A nanobody on the NAD(+) diphosphatase of Corynebacterium argentoratense, one change at a time

The starting design is a nanobody, a single-domain antibody of 112 residues. Its target is NAD(+) diphosphatase from Corynebacterium argentoratense, an enzyme that cleaves NAD(+); the sequence shown may be one domain of it.

Target sequence: MDADPQETYPRIDPAIIVAVRNKDTLLMARNAQRPGFFSLIAGYVSVEETIEDTVARELMEETGLRCHNVQYWGSQPWRNNTLMLGFFADSDGVVVGEPDGELEEIRWMTRHDIEALGKEQLPNPASIARRMINEWIHDQPRRP

Starting nanobody: EVQLVESGGGLVQAGGSLRLSCVASGITNSLESMAWYRQPPGNERDWVATILIGGTYYADSVKGRFTVSRDNAKNTLYLQMNSLEPEDTATYYCWDEYDNIWGQGTLVTVSS

Here is the predicted structure of the unmutated complex.
């Protein structure tokens, strides 16, 4: 070998983002560090944690909720070398833990509630968060 | 403290071009997760384009005509608008989604 080339491999930090359903509502959250709009629950994968376990842990830590039927949806590269991994999940809506205080507000929103938000109160349409929200909105109409 | 100032708007004939600028202060050299929105007279603010690490994204109504880009050395986000139509008449805003900061807007009027 005439010289070992200097190789750099970018660090890619996995993070989950989860759209949590309860009946005809979606869990929406307003983060204290990102004031002024609603998005989905998100957090980084911890050491030796599967991405599915991260979904359950982040949801419990931030909201006190349990989830089930965790299903991978898709991914998106994000700032700071993050790979966002999107999931849908279900929850019975029963708070069984104490939230860690990261979120300023947590709301179960109907499709009508989300559609009534101003466009600046939601993530931009190209973001994984908004794509997941829109997919849920258009997946099954609410019954009267 | 993040501040955004748009410029480059004005009156232009249909078929013409304009380049809008959004100068950011208080942001690092990475202008990622930034977007352009527009508000036509009497209407809601609508999404136009977004720049992310993974690429650029456009509303269907502007695809092929508009290009978003950035110059991190100048902390400036650009929107190149070509083949302008009267329906593109609007006040154009840049948005730093991370900090939820909007600029003041710059008016584009496209006359037929």
């Amino acid at each position: 070998m005439d010289a070992d080339p200097q190789e750099t491999y970018p660090r890619i930090d996995p993070a989950i983002i989860v759209a949590v359903r309860n009946k005809d509502t979606l869990l929406m959250a307003r983060n204290a560090q990102r004031p002024g709009f609603f998005s989905l629950i998100a957090g980084y994968v911890s050491v030796e944690e599967t991405i599915e376990d991260t979904v359950a842990r982040e949801l419990m830590e931030e909201t006190g909720l349990r989830c089930h039927n965790v299903q991978y949806w898709g991914s998106q590269p994000w700032r700071n070398n993050t790979l966002m991994l999107g999931f849908f999940a279900d929850s019975d809506g029963v708070v069984v833990g104490e939230p860690d205080g990261e979120l300023e507000e947590i709301r179960w929103m109907t499709r009508h509630d989300i559609e009534a938000l101003g466009k600046e109160q939601l993530p931009n349409p190209a973001s994984i968060a908004r794509r997941m929200i829109n997919e849920w909105i258009h997946d099954q109409p609410r019954r009267p | 403290e993040v501040q955004l100032v748009e410029s480059g708007g004005g009156l232009v004939q249909a078929g013409g071009s304009l380049r809008l600028s959004c100068v950011a202060s208080g942001i690092t050299n990475s202008l990622e997760s930034m977007a352009w929105y527009r508000q036509p007279p009497g209407n809601e603010r609508d999404w136009v384009a977004t720049i992310l690490i993974g690429g650029t994204y456009y509303a269907d109504s502007v695809k092929g005509r508009f290009t978003v880009s950035r110059d991190n050395a100048k902390n400036t986000l650009y929107l190149q608008m070509n083949s302008l139509e009267p329906e593109d008449t609007a006040t154009y805003y840049c948005w730093d989604e991370y900090d939820n900061i909007w600029g003041q807007g710059t008016l584009v009027t496209v006359s037929s």

Nothing here was measured at the bench: every structure and every outcome comes from a structure prediction model. Residues are numbered sequentially along each chain, so antibody numbering schemes do not apply.

In the starting pose, the nanobody's second loop (CDR2) lies against the target strand Gln76 to Arg79. Binder Leu52 and Ile53 cover target Trp78, while Thr50 and Tyr57 reach target Asn124 and Ala126. In the third loop (CDR3), binder Glu97 hydrogen-bonds to target Asn124, through both its side chain and its backbone, and Asn100 sits by target Pro35 and Phe37. At the framework edge, binder Asp46 forms a salt bridge with target Lys119. Each candidate below alters the best design so far, which I call the incumbent.

1. The first candidate carries Leu52Tyr + Tyr57Trp + Asn100Ser. In the incumbent, Leu52 packs against target Trp78, Tyr57 covers target Ala126, and Asn100 hydrogen-bonds to the backbone of Pro35 while touching Phe37. Computed binding goes down sharply, and the incumbent stays. The model settles on no dependable placement for the new side chains, so there are no contacts to explain the drop, and three changes at once leave no way to say which matters.

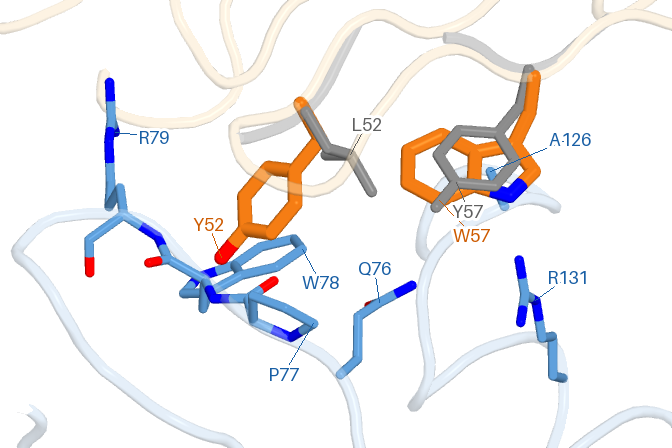
Leu52Tyr and Tyr57Trp laid onto the earlier design's pose, old side chains in gray, new ones in orange, and target residues including Trp78, Ala126 and Arg131 in blue. Throughout, dashed lines are the polar contacts of just the one model drawn; the text counts only contacts that most of the models share.

2. Next comes Ile53Tyr + Glu97Ile + Tyr98His. Ile53 rests on target Trp78 and Arg79, Glu97 packs on Pro123 and hydrogen-bonds to Asn124, and Tyr98 lies against Arg79. The modelled interface deteriorates badly, and the incumbent holds its place. No trustworthy pose emerges. One likely contributor is Glu97Ile, since a hydrocarbon side chain cannot replace glutamate's hydrogen bonds, but the candidate does not isolate it.

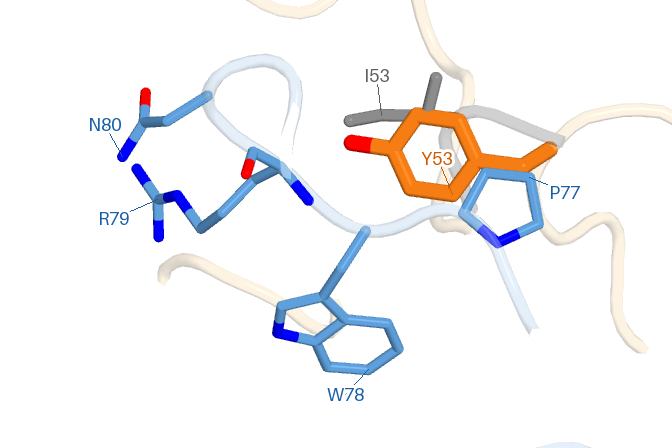
Ile53Tyr beside target Pro77, Trp78, Arg79 and Asn80.

3. This candidate combines Leu52Asn + Ile53Asp + Tyr98Gln. The old residues are all contact makers: Leu52 on target Trp78, Ile53 on Trp78 and Arg79, Tyr98 on Arg79. Together the changes are predicted to destabilize the complex strongly, so the incumbent is kept. Again the placement is too uncertain to read contacts from. Perhaps polar and charged groups are a poor exchange for greasy ones beside the broad aromatic face of Trp78.

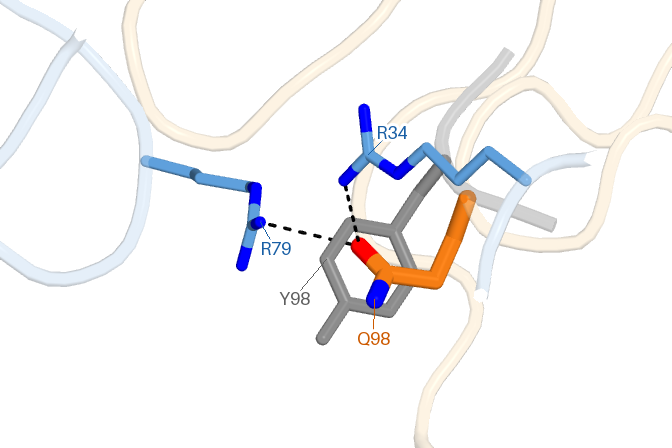
Tyr98Gln near target Arg34 and Arg79.

4. Leu52Phe + Ile53Leu swaps nonpolar for nonpolar at the two CDR2 positions that cover target Trp78, the second of which also touches Arg79. Down goes computed binding, by a large margin, and the incumbent remains. The model gives no reliable pose. Greasiness is preserved here, so polarity cannot be the reason; shape may be, but the prediction does not show it.

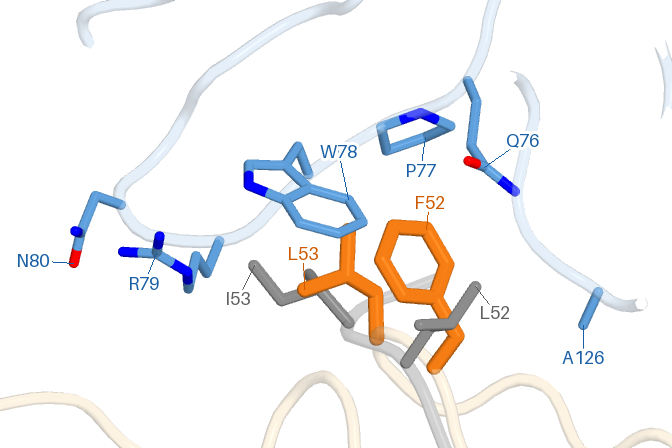
Leu52Phe and Ile53Leu around target Trp78, with Gln76, Pro77, Arg79, Asn80 and Ala126 also drawn.

5. Here a single change stands alone: Glu97Arg. Glu97 packs on target Pro123 and hydrogen-bonds to Asn124, at both its side chain and its backbone. The modelled interface deteriorates severely, and the incumbent is unchanged. Where Arg97 would sit is unresolved. With no other change to share the blame, the loss belongs to this position, and the reversal from negative to positive charge is the probable cause.

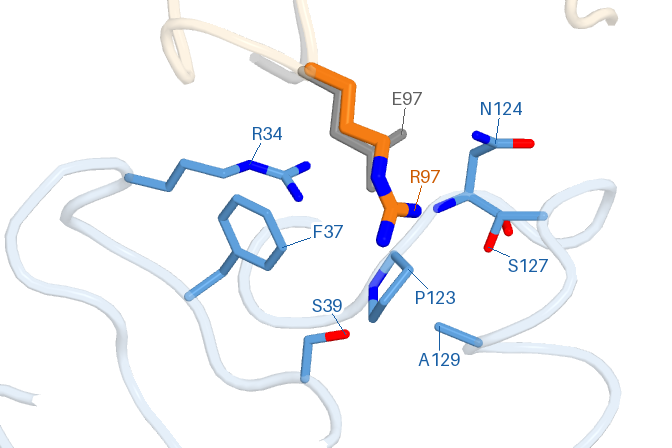
Glu97Arg laid onto the earlier design's pose, near target Arg34, Phe37, Pro123 and Asn124.

6. The candidate is Leu52Ile + Ile53Tyr + Glu97Trp. It replaces both CDR2 residues on target Trp78 and, again, the glutamate bound to Asn124. It is predicted to destabilize the complex by a wide margin; the incumbent stays. No firm placement is available for any of the three. Tryptophan brings aromatic bulk but no negative charge, which may be part of the problem at position 97, although the other two changes could contribute.

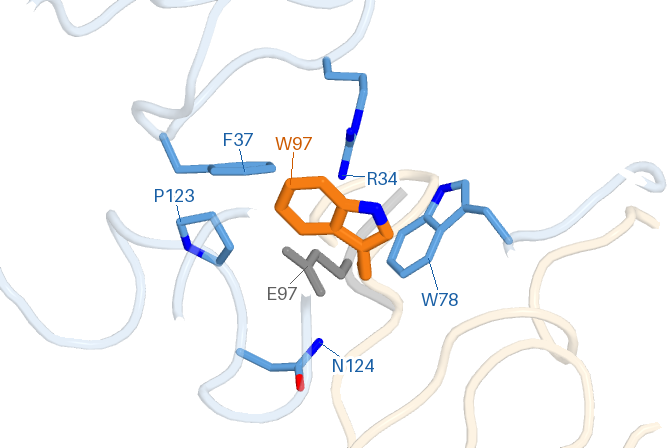
Glu97Trp laid onto the earlier design's pose, near target Phe37, Trp78, Pro123 and Asn124.

7. Ile53Pro is another lone change, at the CDR2 residue that packs on target Trp78 and Arg79. Computed binding goes up, and this design becomes the new incumbent. Pro53 keeps Trp78 and adds target Pro77. Elsewhere, binder Glu32 now packs on Arg79 and its side chain hydrogen-bonds to the backbone of Asn80, while Asn100 gives up Phe37. A compact, nonpolar ring probably suits the Pro77 and Trp78 surface.

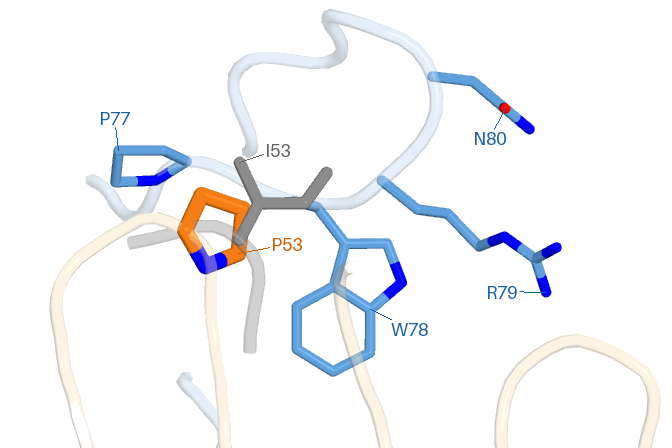
Ile53Pro with target Pro77, Trp78, Arg79 and Asn80.

8. Asn100Gln lengthens a CDR3 side chain that, in the new incumbent, packs on target Arg34. The modelled interface deteriorates greatly, so the incumbent is retained. Gln100 touches Phe37 instead of Arg34. That modest exchange does not account for so large a loss, and the contacts offer no better explanation.

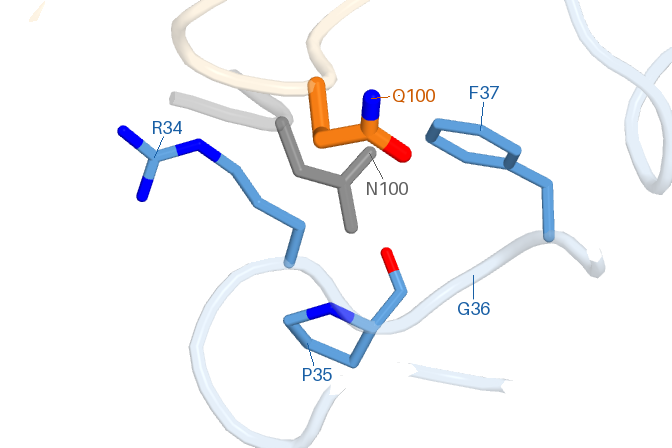
Asn100Gln near target Arg34, Pro35, Gly36 and Phe37.

9. Glu97Asn returns to the glutamate that packs on target Phe37 and Pro123 and hydrogen-bonds to the side chain and backbone of Asn124. This change, too, is predicted to destabilize the complex strongly, and the incumbent survives. Asn97 keeps a hydrogen bond to Asn124 but loses the one to its backbone, along with the packing on Phe37 and Pro123. The shorter, uncharged side chain likely cannot do everything glutamate does.

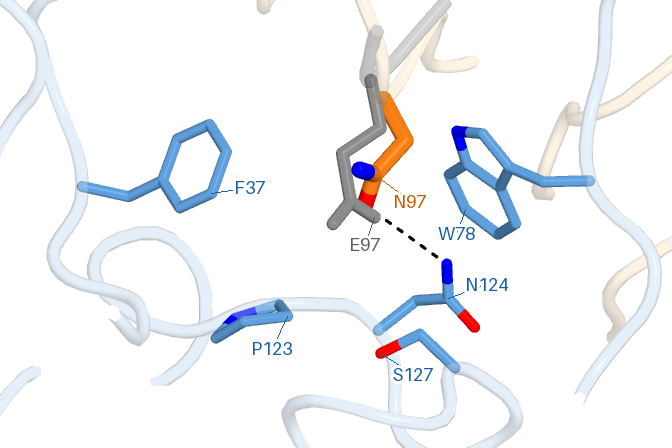
Glu97Asn near target Phe37, Trp78, Pro123, Asn124 and Ser127.

10. Now Ser33Asp + Pro53Ile + Asp99Ser, which puts the original isoleucine back at 53. Ser33 packs on target Trp78, Pro53 on Pro77 and Trp78, and Asp99 makes slight contact with Arg79. Computed binding goes down, and the incumbent stays. Yet Asp33 gains a salt bridge with Arg79 and a hydrogen bond to its backbone, and Ile53 still covers Pro77 and Trp78. Ser99 has no lasting contact. The added salt bridge evidently does not offset the rest, for reasons the contacts leave open.

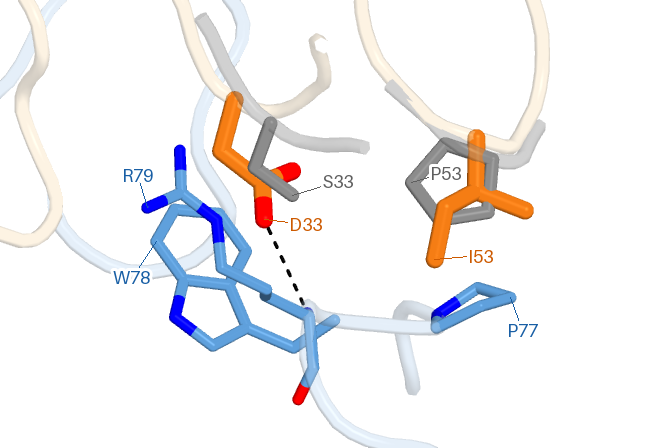
Pro53Ile and Ser33Asp with target Pro77, Trp78 and Arg79.

11. Tyr57Arg + Asp99Ser changes the tyrosine over target Ala126 and the aspartate that lightly touches Arg79. The modelled interface deteriorates heavily, leaving the incumbent in place. Arg57 still packs on Ala126 but lies close to target Arg131, and like charges repel, a plausible penalty. Glu97 also loses Pro123 and its hydrogen bond to the backbone of Asn124. The two changes are not separated.

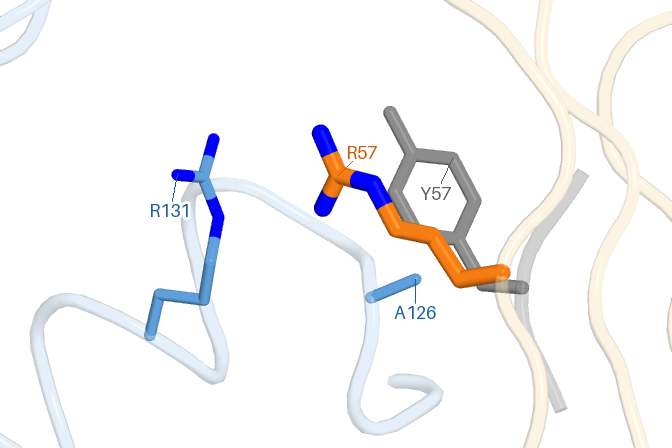
Tyr57Arg near target Ala126 and Arg131.

12. In Pro53His + Asp96Ser + Tyr98Ser, the old residues do varied work: Pro53 packs on target Pro77 and Trp78, Asp96 forms a salt bridge with Arg79, and Tyr98 packs on Arg34 and Arg79 with a backbone hydrogen bond to Arg34. The candidate is predicted to destabilize the complex by a large amount; the incumbent continues. No secure pose is found. Serine carries no charge, so losing the Asp96 salt bridge may well hurt, though its share is unknown.

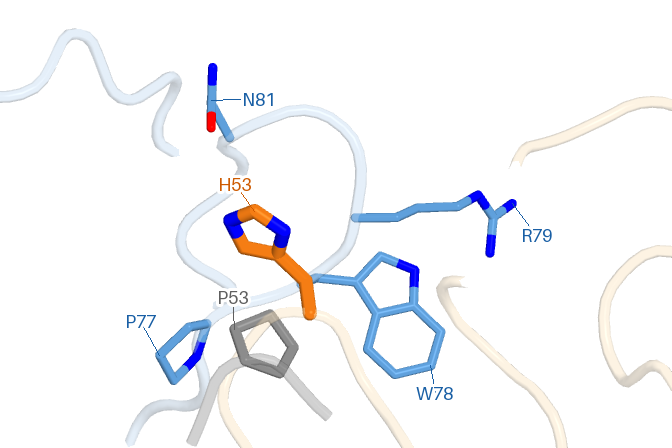
Pro53His near target Pro77, Trp78, Arg79 and Asn81.

13. Leu52Ser + Tyr98His touches both loops: Leu52 packs on target Trp78 and Ala126, and Tyr98 on Arg34 and Arg79. Computed binding falls steeply, and the incumbent is not displaced. The model cannot place the new residues with assurance. Serine offers much less nonpolar surface than leucine, one probable reason, but histidine arrives alongside it.

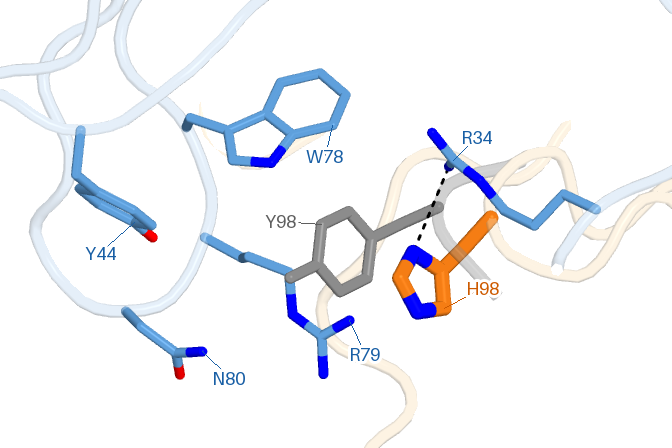
Tyr98His near target Arg34, Tyr44, Trp78, Arg79 and Asn80.

14. Ser30Tyr + Glu32Gln + Trp95Val alters two CDR1 residues and one in CDR3. Ser30 grazes target Arg79; Glu32 packs on Arg79 and hydrogen-bonds to the backbone of Asn80; Trp95 packs on Phe37. The modelled interface deteriorates, and the incumbent stays. Gln32 keeps both of its predecessor's contacts, Tyr30 finds no stable partner, and Val95 leaves Phe37. Losing that aromatic contact is a reasonable suspect, not a proven one.

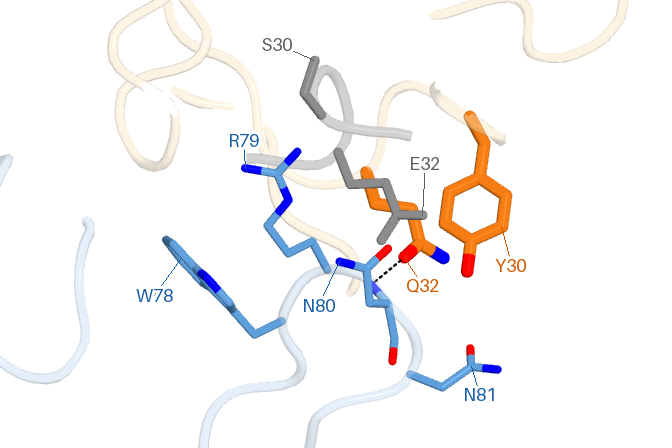
Glu32Gln and Ser30Tyr near target Trp78, Arg79, Asn80 and Asn81.

15. Glu32Asp + Tyr98Ala + Asn100Thr shortens two side chains and makes a third less polar. The old residues touch target Arg79 and Asn80 (Glu32), Arg34 and Arg79 (Tyr98), and Arg34 (Asn100). The set is predicted to stabilize the complex, and it becomes the new incumbent. Asp32 keeps Arg79 but drops the hydrogen bond to Asn80's backbone. Ala98 keeps its backbone hydrogen bond to Arg34 and its packing on Arg79. Thr100 now reaches Phe37 as well as Arg34, perhaps helped by its methyl group. The gain belongs to the set.

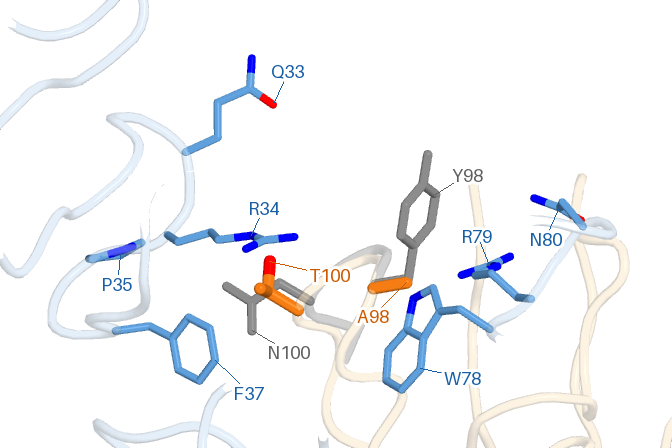
Tyr98Ala and Asn100Thr among target residues including Arg34, Phe37, Trp78 and Arg79.

16. Leu52Tyr + Ala98Tyr restores the tyrosine at 98 and tries one at 52. Leu52 packs on target Gln76 and Trp78; Ala98 packs on Arg79, with its backbone bonded to Arg34. Computed binding is essentially level, so the incumbent is kept. Tyr52 adds Ala126, Ser127 and a hydrogen bond to Asn124, and Tyr98 gains Trp78 and a hydrogen bond to Asn80. But Glu97 loses Pro123 and its hydrogen bond to Asn124's backbone, which may cancel the gains.

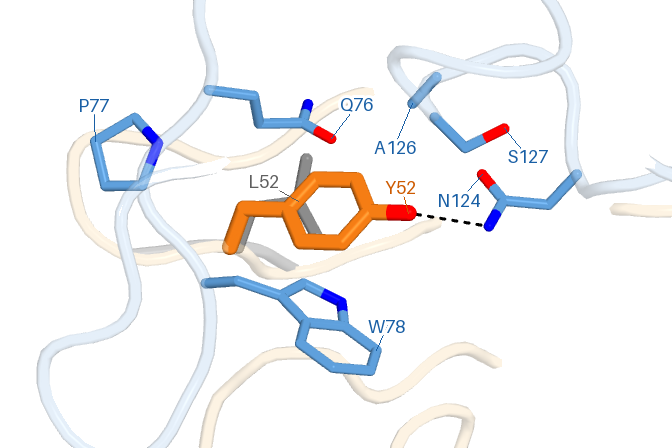
Leu52Tyr near target Gln76, Trp78, Asn124, Ala126 and Ser127.

17. Thr28Ile + Leu52Gln + Asp99Asn starts from a Thr28 with no stable target contact, a Leu52 on target Gln76 and Trp78, and an Asp99 in a salt bridge with Arg79. The modelled interface deteriorates, and the incumbent remains. Gln52 swaps Trp78 for Ala126, including a hydrogen bond to its backbone, while Ile28 and Asn99 make no steady contact. Asparagine is uncharged and cannot keep the salt bridge, a likely cost within this trio.

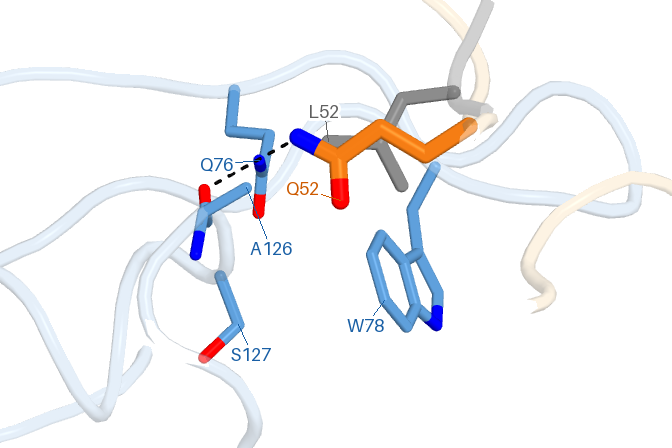
Leu52Gln near target Gln76, Trp78, Ala126 and Ser127.

18. Asn29Asp + Thr100Phe pairs a CDR1 change with one in CDR3. Asn29 packs on and hydrogen-bonds to target Asn80; Thr100 packs on Arg34 and Phe37. Computed binding goes up, and this design takes over as incumbent. Asp29 hardly meets Asn80, whereas Phe100 holds Arg34 and Phe37 and adds Pro35. Its larger aromatic surface probably suits that nonpolar patch, but the pair was not split.

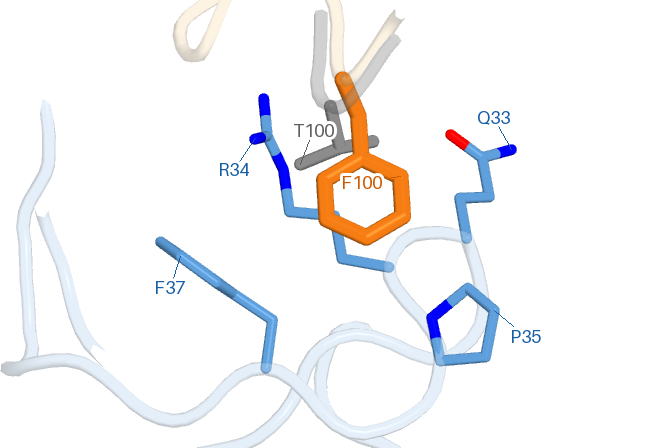
Thr100Phe near target Gln33, Arg34, Pro35 and Phe37.

That last incumbent is the best design overall, predicted to be far better than the start. It carries Asn29Asp, Glu32Asp, Ile53Pro, Tyr98Ala and Asn100Phe, and its modelled interface is confident.

Final nanobody: EVQLVESGGGLVQAGGSLRLSCVASGITDSLDSMAWYRQPPGNERDWVATILPGGTYYADSVKGRFTVSRDNAKNTLYLQMNSLEPEDTATYYCWDEADFIWGQGTLVTVSS

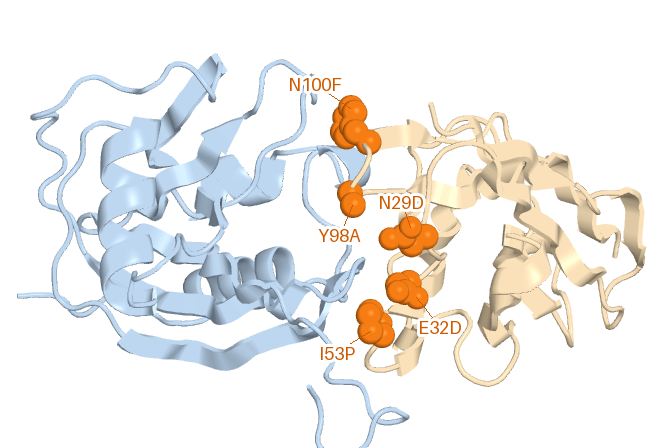
The whole final complex, target in pale blue and binder in pale orange, with the side chains that differ from the start as orange spheres.

What, then, does this target want, as far as the predictions favor anything? The clearest demand is glutamate at binder position 97, facing target Asn124, Pro123 and Phe37: arginine and asparagine each fail there alone, and isoleucine and tryptophan fail in company. At 53, over target Pro77 and Trp78, proline beats isoleucine in a direct swap, and no combination with another residue there does better.

The remaining lessons rest mostly on combined changes. Position 52 favors leucine against Trp78; tyrosine holds level in one setting and fails in another, and small or polar replacements appear only in losing sets. At 100, beside Arg34, Pro35 and Phe37, threonine and then phenylalanine arrive with gains, while glutamine alone is costly. Position 98 accepts alanine, whose backbone still bonds to Arg34; histidine, glutamine and serine fare poorly in their sets. Near Arg79, keep acidic residues at 32 and 99, since every set that neutralizes either one loses. An extra acid at 33 comes with no gain.

Keep Tyr57 over Ala126, and avoid positive charge there, close to Arg131. Trp95 also looks worth keeping. Thr50 at Asn124 and Ala126, Trp47 on Pro125, and the framework charges, with Asp46 facing Lys119 and Arg45 facing Glu120, belong to the final interface but were never varied, so their importance remains an open question.